The target was an arsenate reductase from Paenibacillus, or possibly one domain of it. Its binding site comprised a short helix, the neighbouring strands and several loops, and combined nonpolar side chains with charged ones.

The target sequence was: MRCDMKYPVRVFFLSYHNNYCRSQMAEAFMSFCGRERVRVGSGGILPQQIHPLTFQVMDEVGIPLYRPSSVQIDMVTLIHSDLIVVLCNDRIERCPRFPASYSSIHWNFVDPLVMDTSTILDFRRIRDLIRMHVLELCKQFDLPCSQTSF

The starting design, a 64-residue minibinder, was: QKKRLKELTKEQVRELFEFFFDAIEEDDDDESVKKFFKQVETVIEEHPKIFGLTEEEIDKLWRR

The predicted pose of the binder on its target:
Amino acid sequence: MRCDMKYPVRVFFLSYHNNYCRSQMAEAFMSFCGRERVRVGSGGILPQQIHPLTFQVMDEVGIPLYRPSSVQIDMVTLIHSDLIVVLCNDRIERCPRFPASYSSIHWNFVDPLVMDTSTILDFRRIRDLIRMHVLELCKQFDLPCSQTSF
Amino acid sequence: QKKRLKELTKEQVRELFEFFFDAIEEDDDDESVKKFFKQVETVIEEHPKIFGLTEEEIDKLWRR
């Protein structure tokens, strides 16, 4: 989105409440893709345990999670970000608009854990969607996208 | 044009506070909500100090 960014680019993946897998997957892909050219954070309002299927589907593609657990938003880290990526599905979650004066984008992805019967296929689907969007960001920031072979 | 993050204005910080206040849901855990807004309050109260962070200090925040 911002092609003139100075390195390292600071990207924050923000979930409001459902922070079980989406922002952690995004954080891992972005950190792996960007190497020393990025600094990546994630967080949510409610700290939550990362779902075991999240680890499983990320292991399948050889990209380990950047952090082992969900964290609450660190406000100082958030306000020092160059880009804030909001992961929130407005059909099944309350998704307030992030203030326009910040550099932010919205990824409207369904969290598999909002359904009682979510399966590993649901986790694979969201993993693949997040990967594709992360690759697009990496392209915009002119980041190395090596290791994209699953 | 958007400002670099280190040069946030008091108005931008206030906008974040209002945004997160509106984002809280009635059944959110009280302890987590209290902890979160304590951080927001700290940002508002210590605005100049936070904006004075060095690149090294910012990198420390991101490496955890």

All structures and binding outcomes described here were computed predictions, and none was measured in an assay.

The binder's first two helices lay against target Met75 and the surrounding loops, its third helix faced target Arg10 and Arg39, and its N-terminal tail reached target Tyr102. Each round applied one or more swaps to the running best, initially the starting design.

Round 1 introduced p.Ser32Tyr in the second helix, where serine made a backbone hydrogen bond to target Gln72. On this prediction, binding was about the same, and the swap was not kept. Tyrosine preserved the bond and reached target Leu46 and Pro47, while binder Glu26 replaced Asp28 in bonding to target His17. The added contact apparently brought little net benefit.

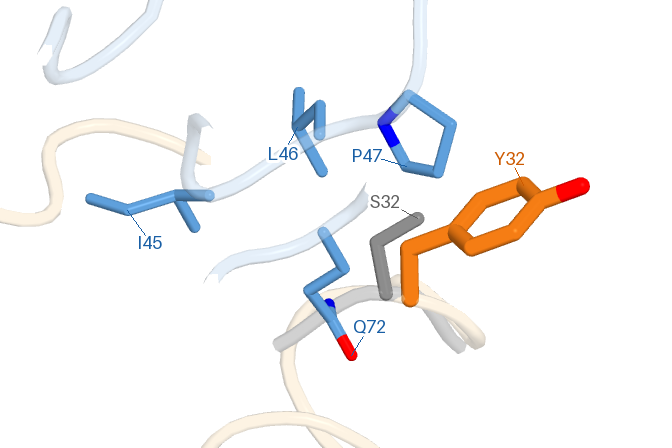
The p.Ser32Tyr swap, with the old side chain in gray, the new in orange, and target Ile45, Leu46, Pro47 and Gln72 in blue. In every panel, a dashed line is a polar contact in that particular model; the text follows the consensus of the predictions, so the two can differ.

In round 2, p.Leu5Ser replaced a tail leucine resting on target Ile79, His80 and Ser81. The modelled interface became neither stronger nor weaker, and leucine stayed. Serine found no lasting partner, suggesting that the leucine contributed little in this arrangement.

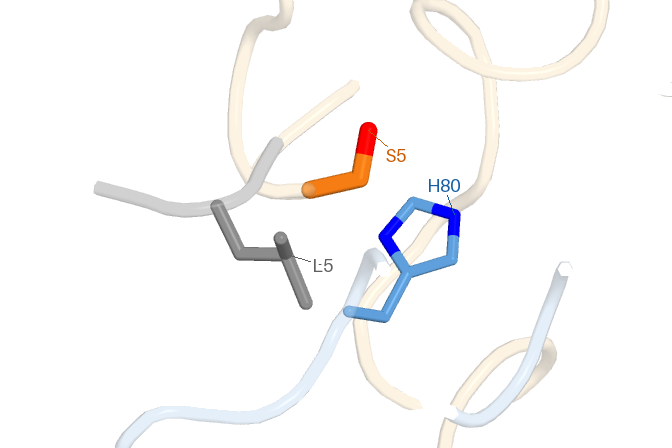
The p.Leu5Ser swap near target His80, with the old binder superimposed on the new pose.

Round 3 tested p.Leu8Lys/p.Asp59Pro. Binder Leu8, in the tail, touched target Tyr102, and Asp59, in the third helix, formed a salt bridge with target Arg39. Predicted binding stayed about where it was, and neither swap was retained. Lysine lay against target Ile79 and Tyr102, probably through its aliphatic stem. Proline made no steady contact, and the bridge from binder Glu55 to target Arg10 also disappeared.

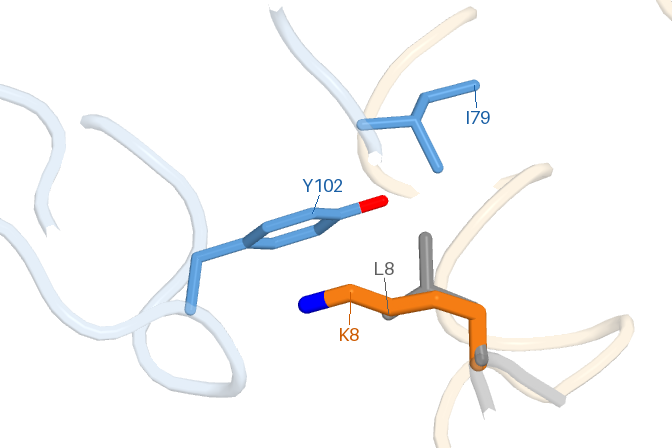
The p.Leu8Lys swap beside target Ile79 and Tyr102.

Round 4 applied p.Glu15Gly/p.Leu61Ala. The first-helix glutamate touched target Pro99 and hydrogen-bonded to Ser101, while the third-helix leucine grazed target Val76 and Thr77. The prediction was that the pair strengthened binding, and it became the running best. Glycine lost those contacts and alanine remained marginal, but binder Phe17 and Phe20 gained target Met75 and Tyr16, respectively. This aromatic repacking may have helped, although neither swap could be credited alone.

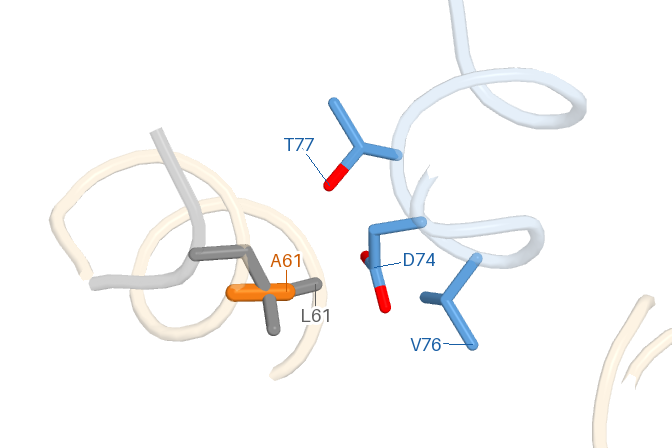
The p.Leu61Ala swap beside target Asp74, Val76 and Thr77.

In round 5, p.Phe51Gln/p.Glu55Gln replaced a second-helix ring lying on target Ile79 and a third-helix carboxylate paired with target Arg10. On this prediction, binding was weaker, and the pair was discarded. Binder Gln51 had no stable partner, and Gln55 only brushed the arginine. Lost nonpolar cover, lost charge pairing or both could have been responsible.

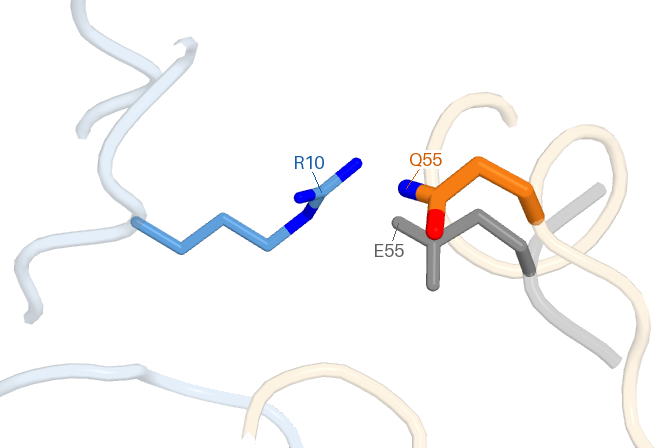
The p.Glu55Gln swap opposite target Arg10.

Round 6 made p.Lys3Arg at a tail position that then had no steady target contact. The computed interface was about as strong as before, so lysine remained. Arginine was equally unengaged, as might be expected when one free positive side chain replaces another.

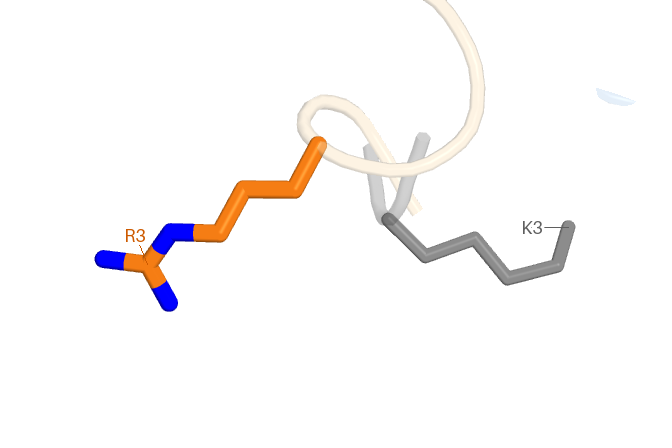
The p.Lys3Arg swap, with no target residue close enough to draw.

Round 7 introduced p.Gln39Trp in the second helix, where glutamine hydrogen-bonded to the backbone of target Ile73 and Met75. Predicted binding got worse, and the swap was dropped. Tryptophan contacted target Gln72, Ile73 and Met75 but kept only the bond to Ile73, and the binder shifted. The bulky indole probably could not replace an amide able both to donate and to accept hydrogen bonds.

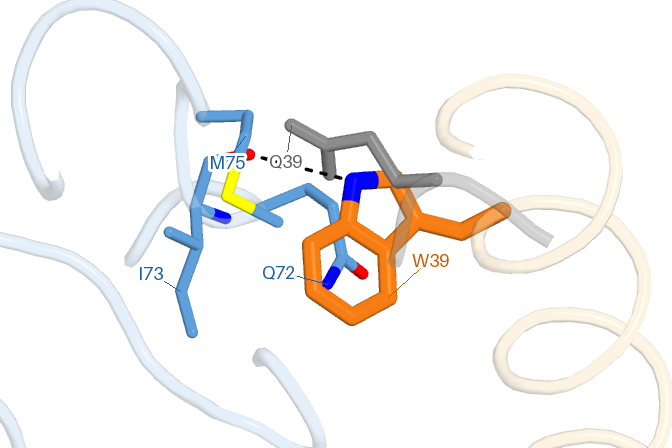
The p.Gln39Trp swap against target Gln72, Ile73 and Met75, with the old binder superimposed on the new pose.

In round 8, p.Leu16Phe enlarged a first-helix residue that by then scarcely reached target Pro99. The swap was expected to leave binding essentially unchanged and was not adopted. The ring settled against target Pro99 and Tyr102, so extra packing there seemed to offer little.

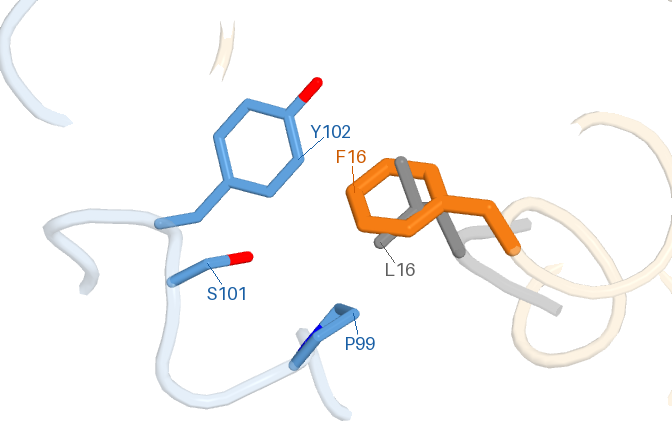
The p.Leu16Phe swap beside target Pro99, Ser101 and Tyr102.

Round 9 tested p.Trp62His in the third helix. Tryptophan covered target strand residues Arg10 to Phe12 and Arg39 to Gly41, along with Thr77 and Ser81. On this prediction, the swap made binding weaker, and it was rejected. Histidine hydrogen-bonded to target Ser81 but covered less of the strands, and the pose moved. A small polar ring was probably a poor match for this surface.

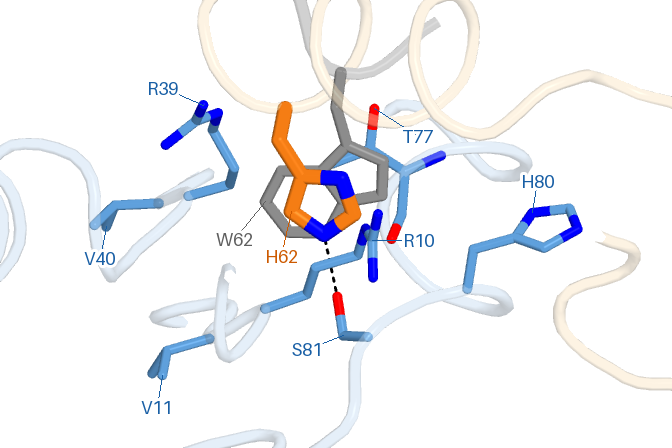
The p.Trp62His swap among target Arg10, Arg39, Val40, Thr77 and Ser81.

Round 10 applied p.Gln12Glu to a first-helix residue then lacking any persistent target contact. Under this swap the modelled interface became stronger, giving a new running best. Glutamate had no partner either, although binder Lys2 and Leu5 gained target Ser101 and Tyr102, respectively. An indirect effect on the tail was possible, but direct contacts did not explain the gain.

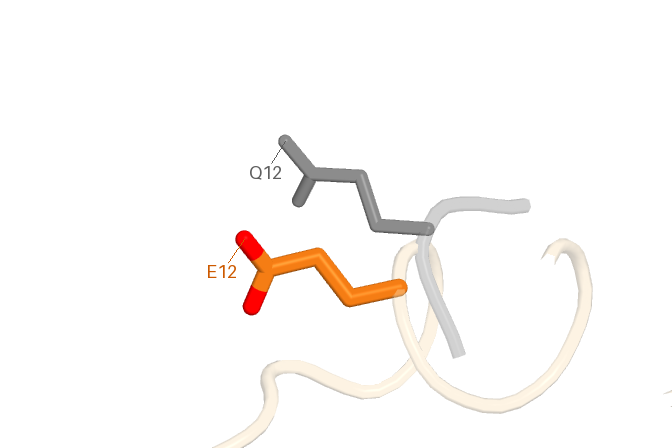
The p.Gln12Glu swap, with no target residue within drawing distance.

In round 11, p.Trp62Phe replaced the tryptophan, which now rested on target Arg10, Arg39, Val40 and Thr77. Predicted binding got better, and the swap was carried forward. Phenylalanine kept those partners and added target Gly41, while binder Phe19 gained target Tyr16, Pro96 and Arg97. Given the histidine result, smaller size alone was an unlikely explanation; the arginine stems and adjoining strand seemed to favor a compact ring that was also nonpolar.

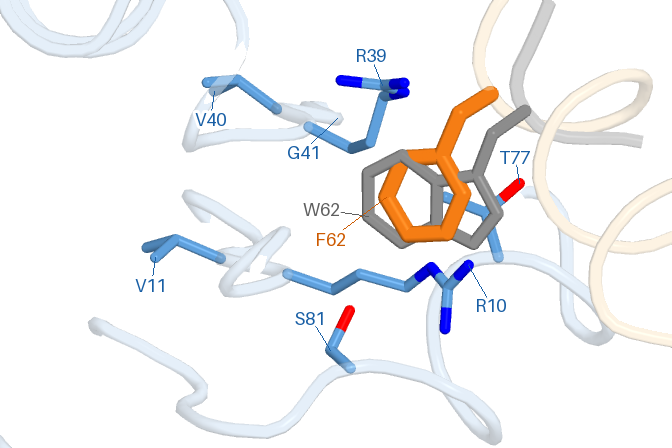
The p.Trp62Phe swap among target Arg10, Arg39, Val40, Gly41 and Thr77.

Round 12 combined p.Lys3Arg/p.Glu55His. Binder Lys3 now touched target Tyr102 and made backbone-to-backbone hydrogen bonds with Ser101 and Ser103, while binder Glu55 bridged to target Arg10. The prediction was that the pair weakened binding greatly, and it was discarded. Neither new residue held a target contact. Arginine had been tolerated before this position engaged, so either tail disruption or the lost salt bridge might have contributed.

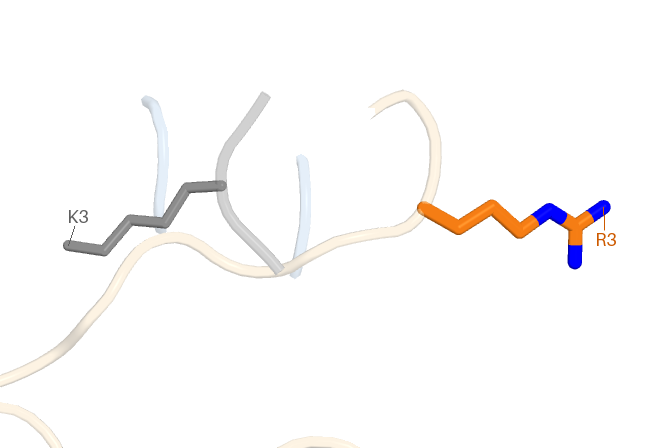
The p.Lys3Arg swap, with the old binder superimposed on the new pose and no target residue near enough to draw.

Round 13 made p.Phe36Ile in the second helix, where the ring spanned target Ile45, Gln72, Ile73 and Met75. On this prediction, binding was far weaker, and phenylalanine stayed. Isoleucine reached only target Ile45 and Gln72. Hydrophobicity alone thus appeared insufficient, the shorter branched chain lacking the ring's reach.

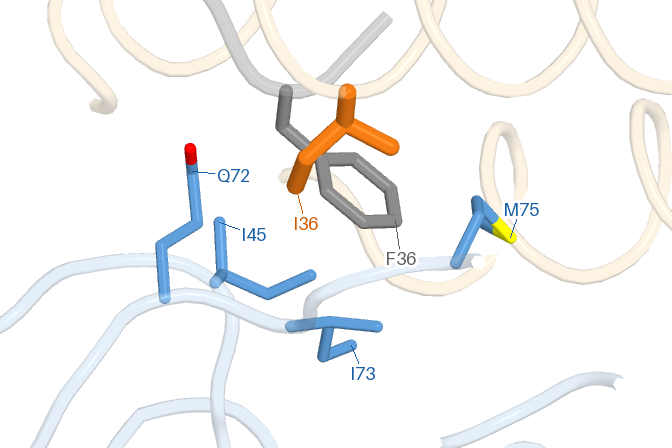
The p.Phe36Ile swap against target Ile45, Gln72, Ile73 and Met75.

In round 14, p.Phe19Arg replaced a first-helix ring contacting target Tyr16, Pro96, Arg97 and Phe98. The computed interface became neither stronger nor weaker, and the running best stood. Arginine merely skimmed target Pro99, but binder Leu16 and Phe20 took over target Phe98 and Pro96, which may have compensated.

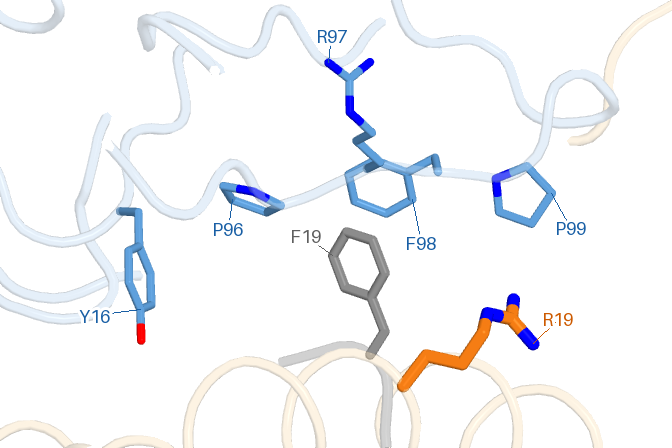
The p.Phe19Arg swap beside target Tyr16 and Pro96 to Pro99.

Round 15 restored the original first-helix residue through p.Gly15Glu, where glycine had no regular target partner. Predicted binding stayed roughly level, and glycine was retained. Glutamate did not recover its earlier contacts. Glycine therefore seemed dispensable by this stage, although the altered background left the cause of the round 4 gain unsettled.

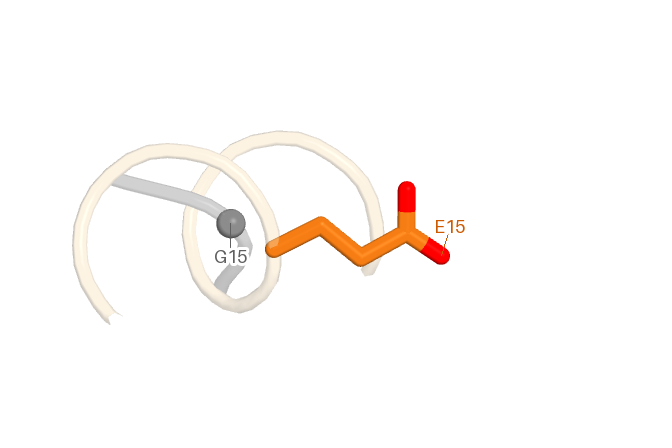
The p.Gly15Glu swap, with no target residue near enough to show.

Round 16 tested p.Gly15Glu/p.Asp27Glu, at positions in the first helix and following loop that both lacked steady target contacts. The pair was predicted to weaken binding and was set aside. Binder Glu15 remained free, Glu27 grazed target His17, and binder Phe19 and Phe20 both lost target Tyr16. Since p.Gly15Glu alone had been neutral, the longer loop side chain was the likelier cause, by itself or in combination.

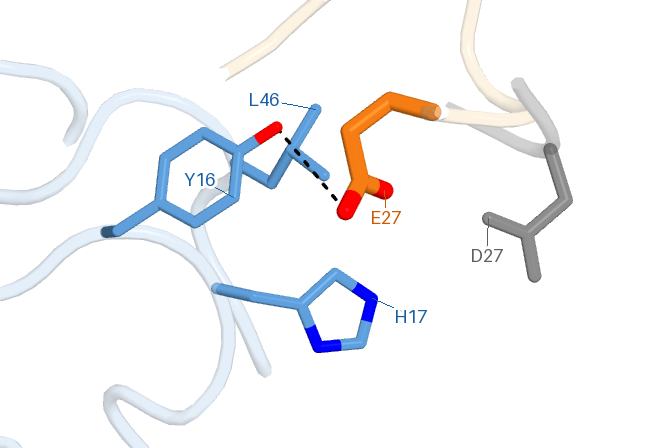
The p.Asp27Glu swap near target Tyr16, His17 and Leu46.

In round 17, p.Asp28Gly removed a loop side chain that hydrogen-bonded to target His17 and lay against Leu46. On this prediction, binding was much weaker, and aspartate was kept. Glycine retained only a glancing contact with target Leu46. The bond had been lost harmlessly in round 1, when binder Glu26 supplied another, so its unreplaced loss or greater loop flexibility plausibly mattered here.

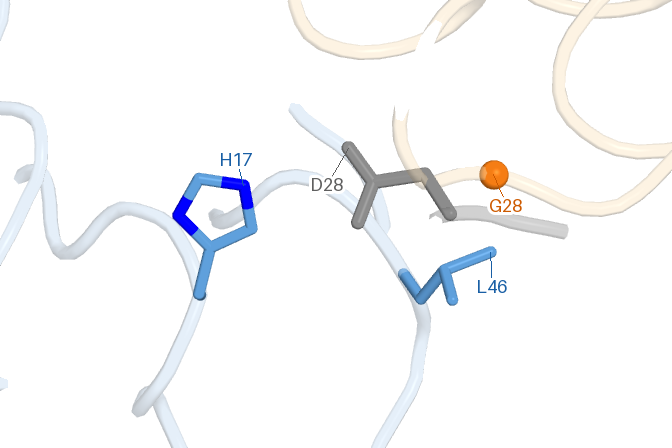
The p.Asp28Gly swap beside target His17 and Leu46.

Round 18 introduced p.Ile24Phe in the same loop, where isoleucine touched target Ile45 and made a backbone hydrogen bond to Arg94. The modelled interface was of similar strength, and the swap was not taken forward. Phenylalanine contacted target Tyr16, His17, Ile45 and Pro96, but the bond was lost and binder Phe19 gave up target Tyr16, Pro96 and Arg97. One ring seemingly gained at the other's expense.

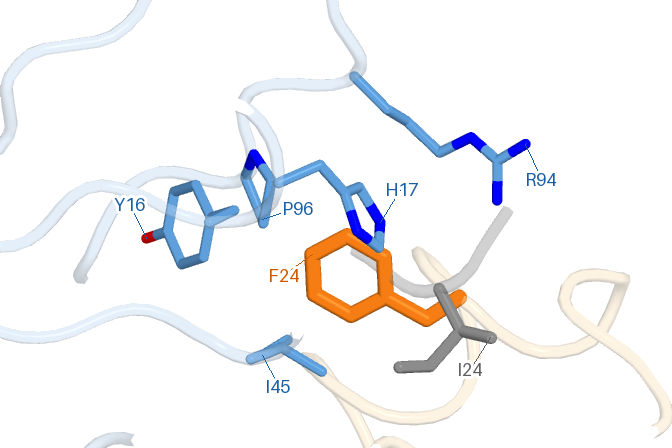
The p.Ile24Phe swap among target Tyr16, His17, Ile45, Arg94 and Pro96.

Round 19 applied p.Leu5Met/p.Leu53Ala. Binder Leu5 now nestled among target Leu78, Ile79, Ile84, Phe98 and Tyr102, while binder Leu53, in the loop before the third helix, brushed target Val76 and His80. Predicted binding got far worse, and both leucines stayed. Methionine lost the two aromatic partners, and alanine only grazed target His80. Binder Leu5 may have become more important since serine was tolerated in its earlier setting, but the two swaps were not separated.

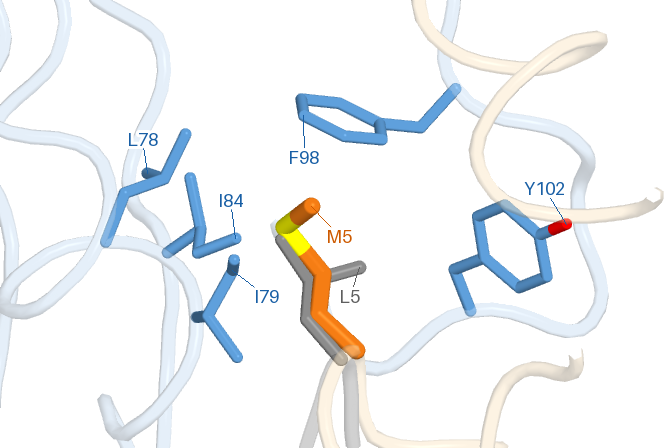
The p.Leu5Met swap among target Leu78, Ile79, Ile84, Phe98 and Tyr102.

The best design overall came from round 11 and carried p.Gln12Glu/p.Glu15Gly/p.Leu61Ala/p.Trp62Phe. It was predicted to bind far better than the starting design, and its interface was modelled with confidence.

Its sequence was: QKKRLKELTKEEVRGLFEFFFDAIEEDDDDESVKKFFKQVETVIEEHPKIFGLTEEEIDKAFRR

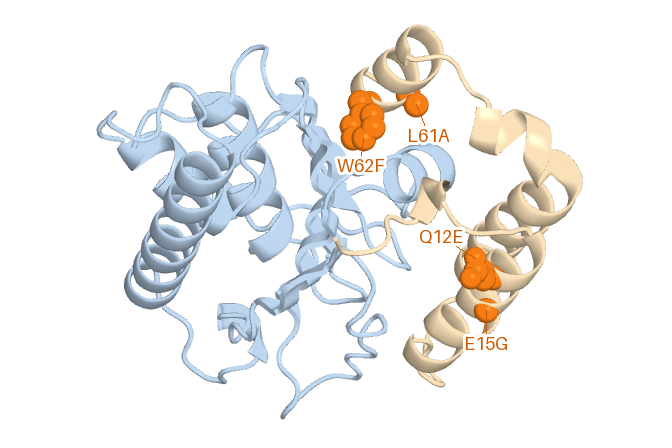
The whole final complex, with the target in pale blue, the binder in pale orange and side chains differing from the start as orange spheres.

Taken together, the predictions favored a binder with phenylalanine at position 36, reaching from target Ile45 to Met75, and a compact nonpolar ring at position 62, between target Arg10 and Arg39. They also favored an amide at position 39, bonding to the target backbone, and aspartate at position 28, facing target His17. Paired swaps gave less certain support for leucine at position 5 in its hydrophobic pocket, tail backbone pairing with target Ser101 and Ser103, phenylalanine at position 51 over target Ile79, and glutamate at position 55 opposite target Arg10. Glutamate at binder position 12 was preferred without a clear structural reason.

Introducing aromatic rings at binder positions 16, 24 and 32 brought no predicted advantage, and position 19 tolerated losing one. The changes to avoid, on these predictions, were a shorter aliphatic chain at position 36, a bulky ring at 39, a polar ring at 62, glycine at 28 and probably a longer acidic side chain at 27.